Editing a nanobody against a Planctomycetota plasmid stabilization protein

A tryptophan on a helix, with a broad aromatic face and a ring NH that can donate a hydrogen bond, is the most distinctive residue of this site. The target is a plasmid stabilization protein from Planctomycetota, and the binder is a nanobody (VHH). Every structure and binding outcome here is computed, and nothing is measured.

Target sequence: MTYTVVWKPAAEDELARMWTDAADRAAVTAAANDIDRLLGSSPHDQGESRSGAVRVMFLHPLGVFFHTEDEDRIVSVLRVWRVT

Starting nanobody: QVKLEESGGGLVQAGRSLRLSCAASEHTFDHYILGWFRQAPGKERESVAVISSGSSFTSYADSVKGRFTISRDNAKKTLYLQMNSLKPEDTAVYYCAANNRSPGLDTSWGQGTQVTVSS

Predicted starting complex, target first:
């Protein structure tokens, strides 16, 4: 079963900011793509519960908060940041 | 896989303006984070300007703030860079870049367009 992964506007802006100045731009891009793929295929296997339905996952150099709605088969990426 | 083609480069006198365009061939253009990068002779490629998919975030290199404006037209699948008050230090090959978060796709780069600013 696949999920539709939606990156919320705040997360997209945060990713764009990291992409502008990163010496590791390729690593940021690759991690974002892998996060998108993993959340689209198996979101419940990813990360740890934080509060209610919100989960956190890490895939160097990124961390994300995400929320899964199983009835709609949607995963929302709420925030993204650089982990150092 | 998005194809990117830059245009609008050329030789221009300092103080003048140029507008760069980047045409894309992909139907999902509006999902991409887009940017302009440049590489001057003997230097590493650097970020000039970036725009998010929804255009709610833009960022500029300090050296171009107030002179350059990035914009996008998702209906025309085109990215723009308006370059005003050009300086000799703006001389570089300018590249269009697109970041697509789809699995198996990396940042796509155009072939570049030369901008030369003479005094």
């Amino acid at each position: 079963m696949t999920y539709t992964v939606v990156w919320k506007p705040a997360a997209e802006d945060e990713l764009a900011r990291m992409w502008t100045d990163a010496a590791d731009r390729a690593a940021v891009t690759a991690a974002a793509n892998d996060i998108d793929r993993l959340l689209g295929s198996s979101p419940h296997d990813q990360g740890e519960s934080r509060s209610g339905a919100v989960r956190v996952m890490f895939l160097h150099p990124l961390g994300v908060f995400f929320h899964t709605e199983d009835e709609d088969r949607i995963v929302s990426v709420l925030r993204v940041w650089r982990v150092t | 896989q998005v194809k990117l083609e830059e245009s609008g480069g050329g030789l221009v006198q300092a103080g003048r303006s140029l507008r760069l365009s980047c045409a894309a061939s992909e139907h999902t253009f509006d999902h991409y984070i887009l940017g302009w990068f440049r590489q001057a002779p003997g230097k590493e490629r650097e970020s000039v300007a970036v725009i998010s998919s929804g255009s709610s975030f833009t960022s500029y290199a300090d050296s171009v703030k107030g002179r350059f404006t990035i914009s996008r037209d998702n209906a025309k699948k085109t990215l723009y860079l308006q370059m005003n008050s050009l300086k000799p230090e703006d001389t570089a090959v300018y590249y269009c870049a697109a970041n697509n978060r789809s699995p198996g796709l990396d940042t796509s780069w155009g072939q570049g367009t030369q901008v030369t600013v003479s005094s």

Numbering runs sequentially along each chain, with no antibody scheme, which makes that tryptophan target W19. Each step applies binder edits to the incumbent, the best design so far. The first incumbent is the starting nanobody, which cannot be placed reliably on the target.

1. V50F, in CDR2, is predicted to weaken binding to the target. A compact branched side chain becomes a large aromatic ring, but neither version has a trustworthy pose, so no contact explains the loss. V50 stays.

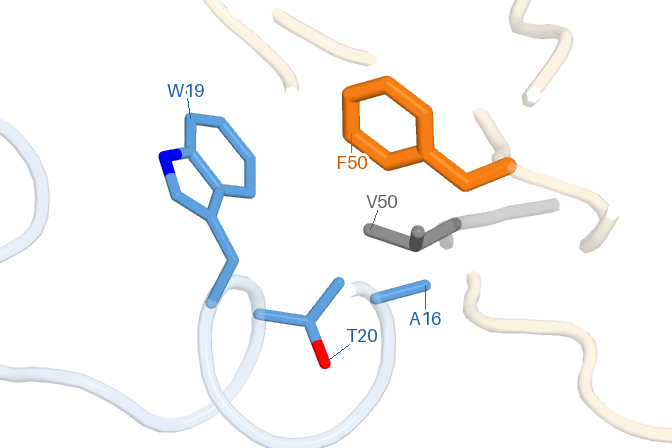
V50F with target A16, W19 and T20, showing the old side chain in gray, the new one in orange and the target's residues in blue. These views use one predicted model apiece and draw its polar contacts as dashes; some don't hold up in repeat predictions, and the text doesn't count them.

2. After I33L/T107K, predicted binding deteriorates. The CDR1 edit moves a branch in a hydrophobic side chain, and the CDR3 edit replaces a short polar residue with a long cation. The complex is uncertain before and after, and neither edit can be singled out. Both are dropped.

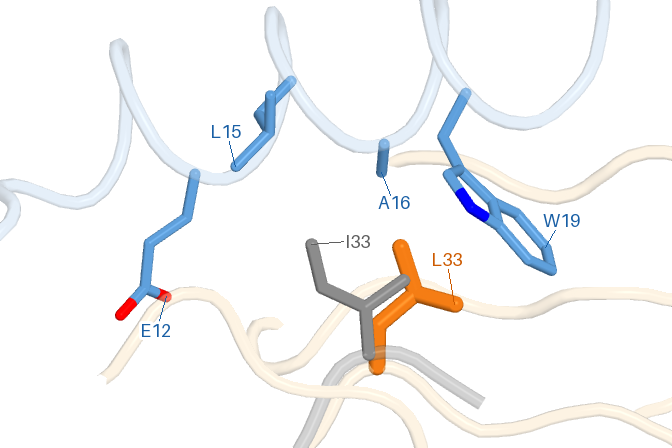
I33L with target E12, L15, A16 and W19.

3. Given S56T/F57Y, the model would expect essentially unaltered binding. These conservative CDR2 edits add a methyl and a hydroxyl, respectively. There is still no dependable pose to interpret, and the starting sequence remains the incumbent.

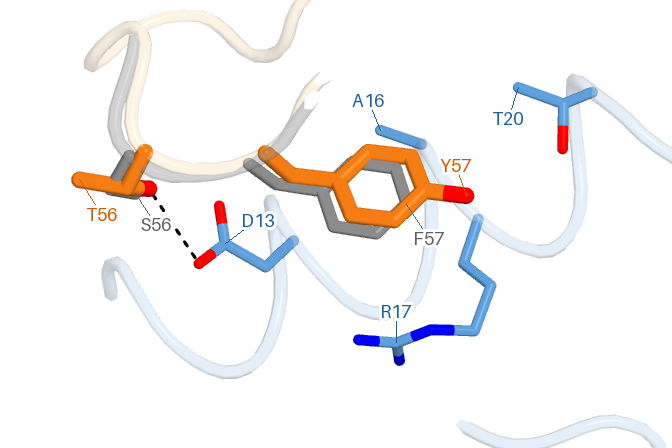
S56T/F57Y with target D13, A16, R17 and T20.

4. S52H is predicted to weaken binding. It puts an imidazole ring in place of a small CDR2 serine. The added bulk may be unwelcome, though with neither version convincingly docked that is a guess. S52 is retained.

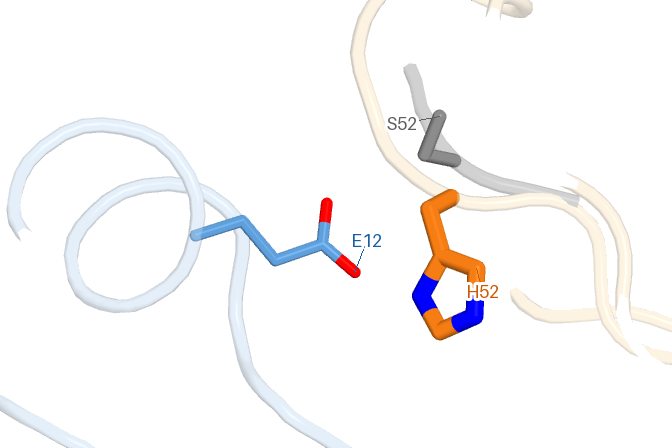
S52H with target E12, the old binder laid onto the new pose.

5. After S53N/N99F, modelled binding improves. The nanobody now settles into a credible pose, with N53 in CDR2 against target E12 and F99 in CDR3 against target L15, W19 and T29. A phenyl ring plausibly suits that largely nonpolar patch better than an amide does, although this step cannot divide the credit. Both edits enter the incumbent.

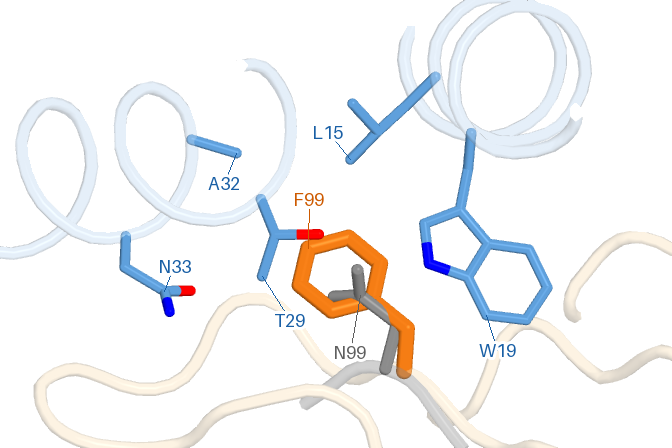
N99F with target L15, W19, T29, A32 and N33.

6. Given A98N/T107V, both in CDR3, the model would expect greatly diminished binding. In the incumbent, A98 only grazes target W19, while T107 lies against it and hydrogen bonds to it. After the edits, no reliable pose remains. Valine keeps threonine's shape but lacks its hydroxyl, and asparagine adds size and polarity at 98. Either could be responsible, and both are discarded.

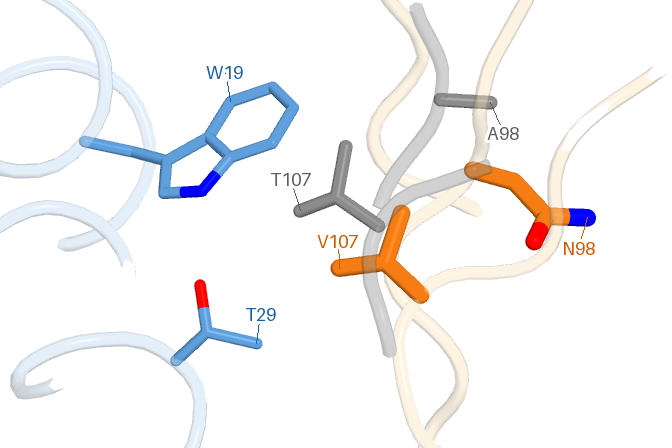
A98N/T107V with target W19 and T29.

7. S56N/S102G leaves predicted binding about unchanged. In CDR2, the hydrogen bond from S56 to target D13 gives way to a glancing contact. In CDR3, G102 makes a backbone hydrogen bond to target N33, which serine only brushes. Binder N100 also gains a backbone bond to that asparagine and F99 reaches target A32, but binder R101 leaves target W7 and L15. The gains and losses may cancel, and the incumbent stands.

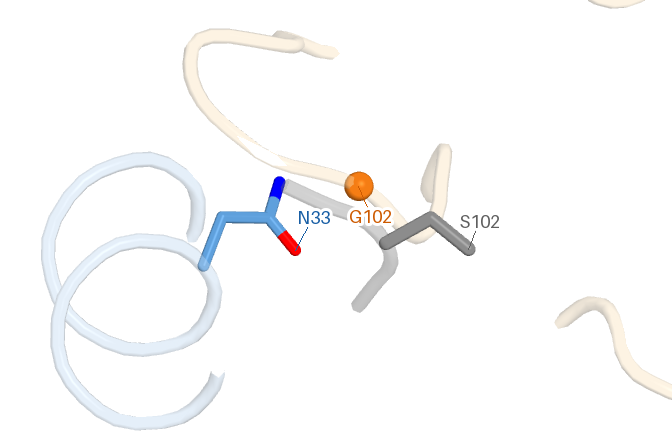
S102G with target N33.

8. After S102R/D106G, computed binding improves. R102 turns a faint contact with target N33 into a backbone hydrogen bond, while position 106 skims target T29 and N33 either way. Binder R101 loses target L15, and binder L105 loses its backbone bond to target N33, so the contacts show no obvious net gain. A more positive CDR3 might suit the nearby target D36, but that is inference. The pair is carried forward.

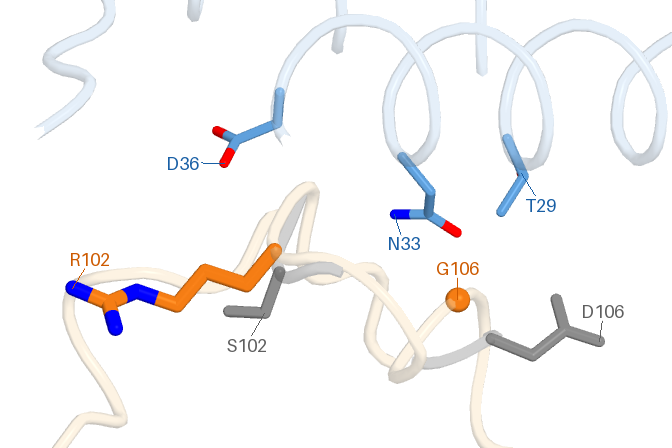
S102R/D106G with target T29, N33 and D36.

9. P103S is predicted to strengthen binding greatly. The CDR3 proline rests on target D36 and R37, whereas the serine has no consistent target contact. The gains appear among its neighbors: R101 recovers target L15, L105 regains its backbone bond to target N33, and F99 trades target L15 for N33. Removing proline's backbone constraint probably lets the rest of the loop seat better. S103 joins the incumbent.

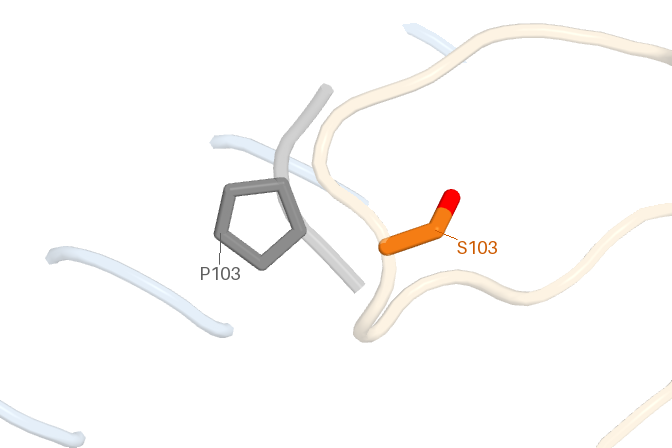
P103S, the old binder laid onto the new pose, with no target residue near enough to draw.

10. Given V50T/L105N, the model would expect comparable binding. In CDR2, V50 contacts target A16, W19 and T20. The similarly shaped threonine gives up A16, keeps W19 and hydrogen bonds to T20. In CDR3, N105 loses the backbone bond to target N33, but binder R101 picks one up, and F99 shifts from target N33 back to L15. Alongside step 1, this suggests that size matters more than polarity at 50. Neither edit is adopted.

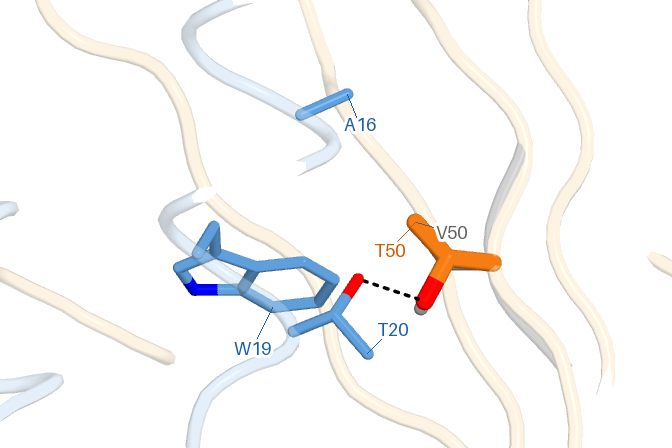
V50T with target A16, W19 and T20.

11. S52L/R101N is predicted to weaken binding severely. In the incumbent, S52 sits against target D13 and hydrogen bonds to it. R101, in CDR3, lies along target W7, L15, A32 and D36 and forms salt bridges with target E12 and D36. The variant can no longer be placed with confidence. Leucine has no hydroxyl to offer an aspartate, and asparagine lacks arginine's reach and charge, so either edit could do the damage. Both are rejected.

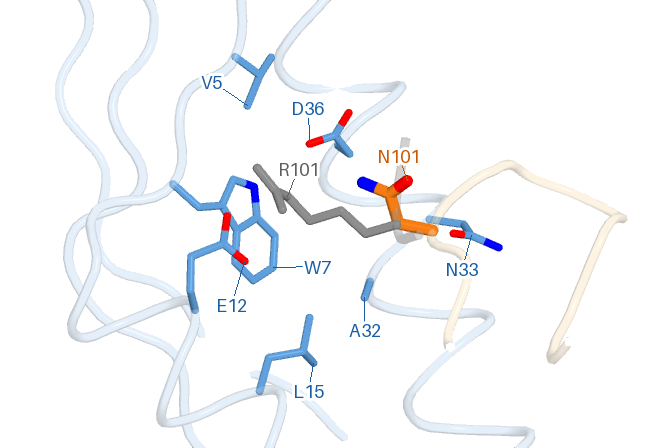
R101N with target residues including W7, E12, L15, A32 and D36, the variant laid onto the earlier design's pose.

12. After L34M/F99E, predicted binding deteriorates sharply. Position 34 in CDR1 has only marginal contact with target W19 in either form. E99 still meets target W19 and T29 but loses the ring's contacts with A32 and N33. The salt bridge to target D36 passes from binder R101 to R102, the backbone bond to target N33 passes from L105 to R101, and binder V50 loses target A16. A carboxylate on a mostly nonpolar patch is the likelier culprit, though it is not tested alone. The incumbent is kept.

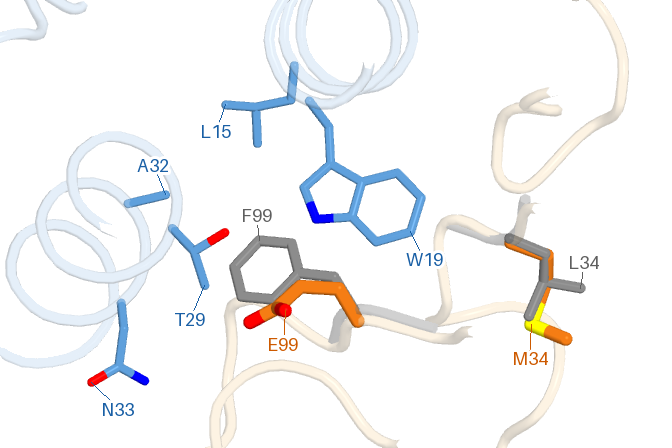
L34M/F99E with target L15, W19, T29, A32 and N33.

13. Given R102L, the model would expect diminished binding. The CDR3 arginine lightly touches target V5, V6, N33 and D36, and leucine brushes just N33 and D36. Target L15 also changes partners, from binder R101 to F99. These shifts are too modest to explain much, but a greasy side chain may be a poor match beside an amide and a carboxylate. R102 stays.

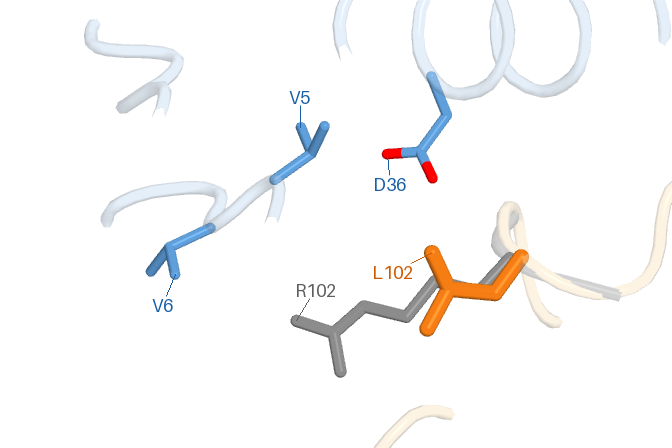
R102L with target V5, V6 and D36.

14. F99N/G104Q is predicted to weaken binding by a wide margin. N99 keeps target W19 and T29, even hydrogen bonding to the latter, but loses A32 and N33. Q104 presses on target N33, which glycine hardly reaches. Binder R101 loses target L15, A32 and its D36 salt bridge, while R102 gains a bridge to D36 and a backbone bond to N33. As in step 12, removing the ring coincides with a disturbed R101, so F99 may help position it, although both steps include a second edit. Neither edit is kept.

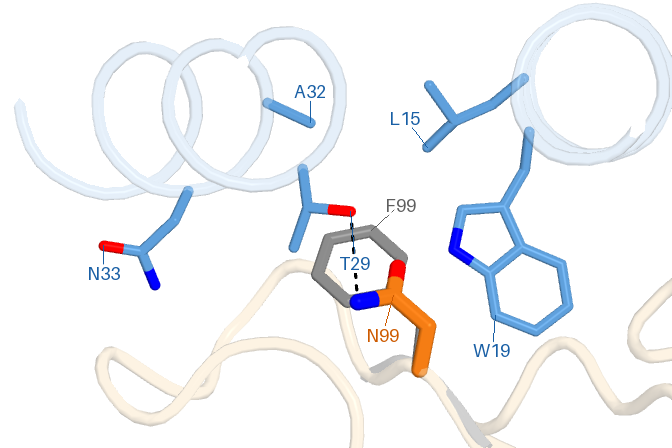
F99N with target L15, W19, T29, A32 and N33.

15. After T107K, modelled binding deteriorates drastically. The CDR3 threonine both nestles against target W19 and hydrogen bonds to it, and with lysine there is no credible pose at all. Unlike steps 2 and 6, this isolates position 107, and all of them fit a need for a short hydroxyl-bearing residue beside the indole. T107 is retained.

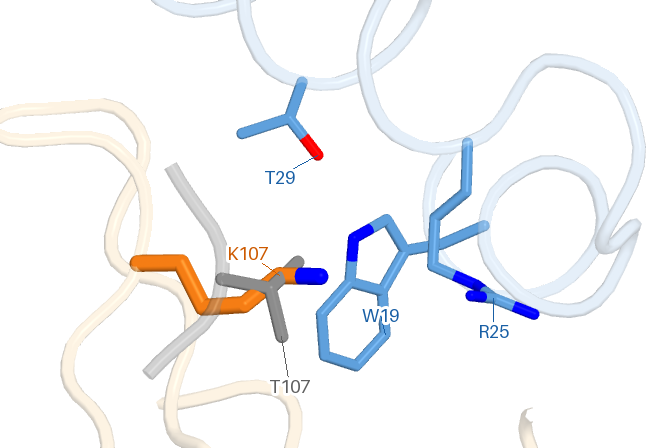
T107K with target W19, R25 and T29.

16. Given A98V, the model would expect diminished binding. Both side chains only graze target W19, but the rest of CDR3 shifts. F99 trades target N33 for L15, R101 loses target A32, and the backbone bond to target N33 moves from L105 to R101. Extra bulk at the loop's base may displace its contact residues, which would also fit step 6. A98 stays.

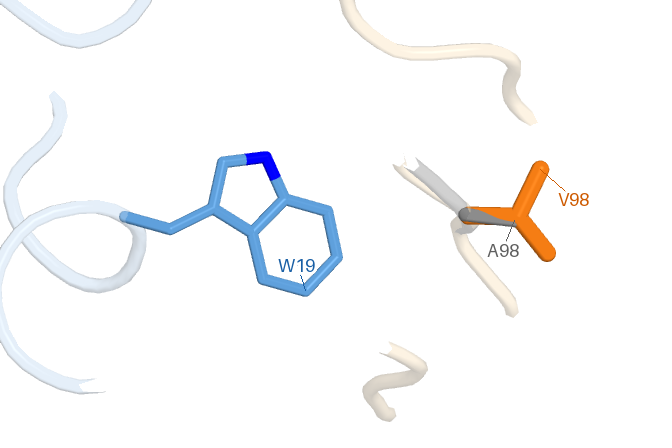
A98V with target W19.

17. S52R is predicted to weaken binding greatly. Arginine replaces serine's close, hydrogen-bonded contact with target D13 by a salt bridge and also leans on target E12. Meanwhile binder V50 loses target A16, and binder S56 loses its hydrogen bond to D13. The long side chain seems to pry its CDR2 neighbors away, at a cost the salt bridge cannot repay. A size limit would fit the histidine and leucine variants too. The edit is dropped.

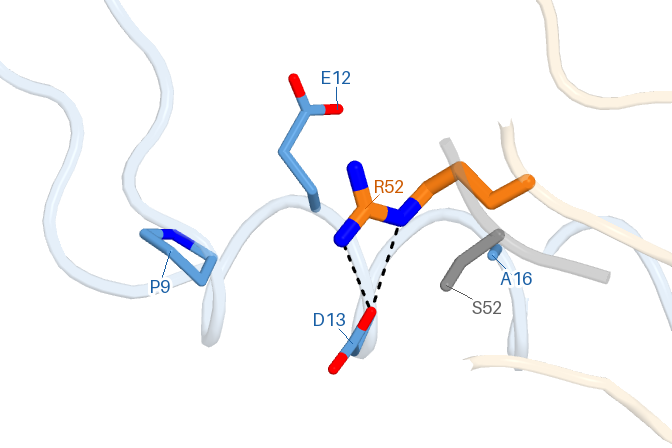
S52R with target P9, E12, D13 and A16.

The best design overall is the incumbent from step 9, carrying S53N/N99F/S102R/P103S/D106G. It has a confidently modelled interface and is predicted to bind far better than the start.

Final sequence: QVKLEESGGGLVQAGRSLRLSCAASEHTFDHYILGWFRQAPGKERESVAVISNGSSFTSYADSVKGRFTISRDNAKKTLYLQMNSLKPEDTAVYYCAAFNRRSGLGTSWGQGTQVTVSS

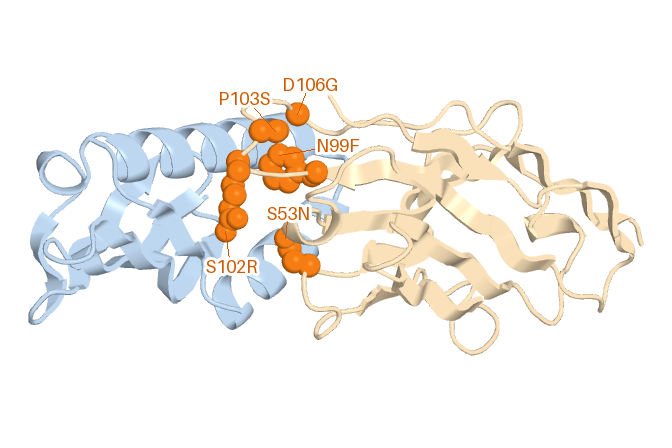
The whole final complex, with the target pale blue, the binder pale orange and the side chains that differ from the start as orange spheres.

The predictions favor a binder that surrounds target W19 with mostly nonpolar side chains. Here these are binder I33, framework F37, V50, A97 and F99, with T107 supplying a hydrogen bond. Threonine at 107 is supported by a single edit, while the case for an aromatic ring at 99 rests on consistent paired edits. F37 and A97 are never varied.

Around that core, the models favor small hydroxyl residues at binder 52 and 56 facing target D13, with 56 the more tolerant, flanked by N53 on target E12 and F57 on target D13, A16 and R17. Arginine at binder 101 appears to suit the site by covering nonpolar surface while pairing with target E12 and D36. The rest of CDR3 fares best with arginine at 102 and serine at 103, in a shape that brings the backbone of L105 to target N33.

The predictions argue against bulk at binder 50, 52 and 98, proline at 103, leucine at 102, lysine at 107 and probably polar or acidic residues at 99. They also caution against accepting a new salt bridge or hydrogen bond when neighboring residues lose their contacts in the process.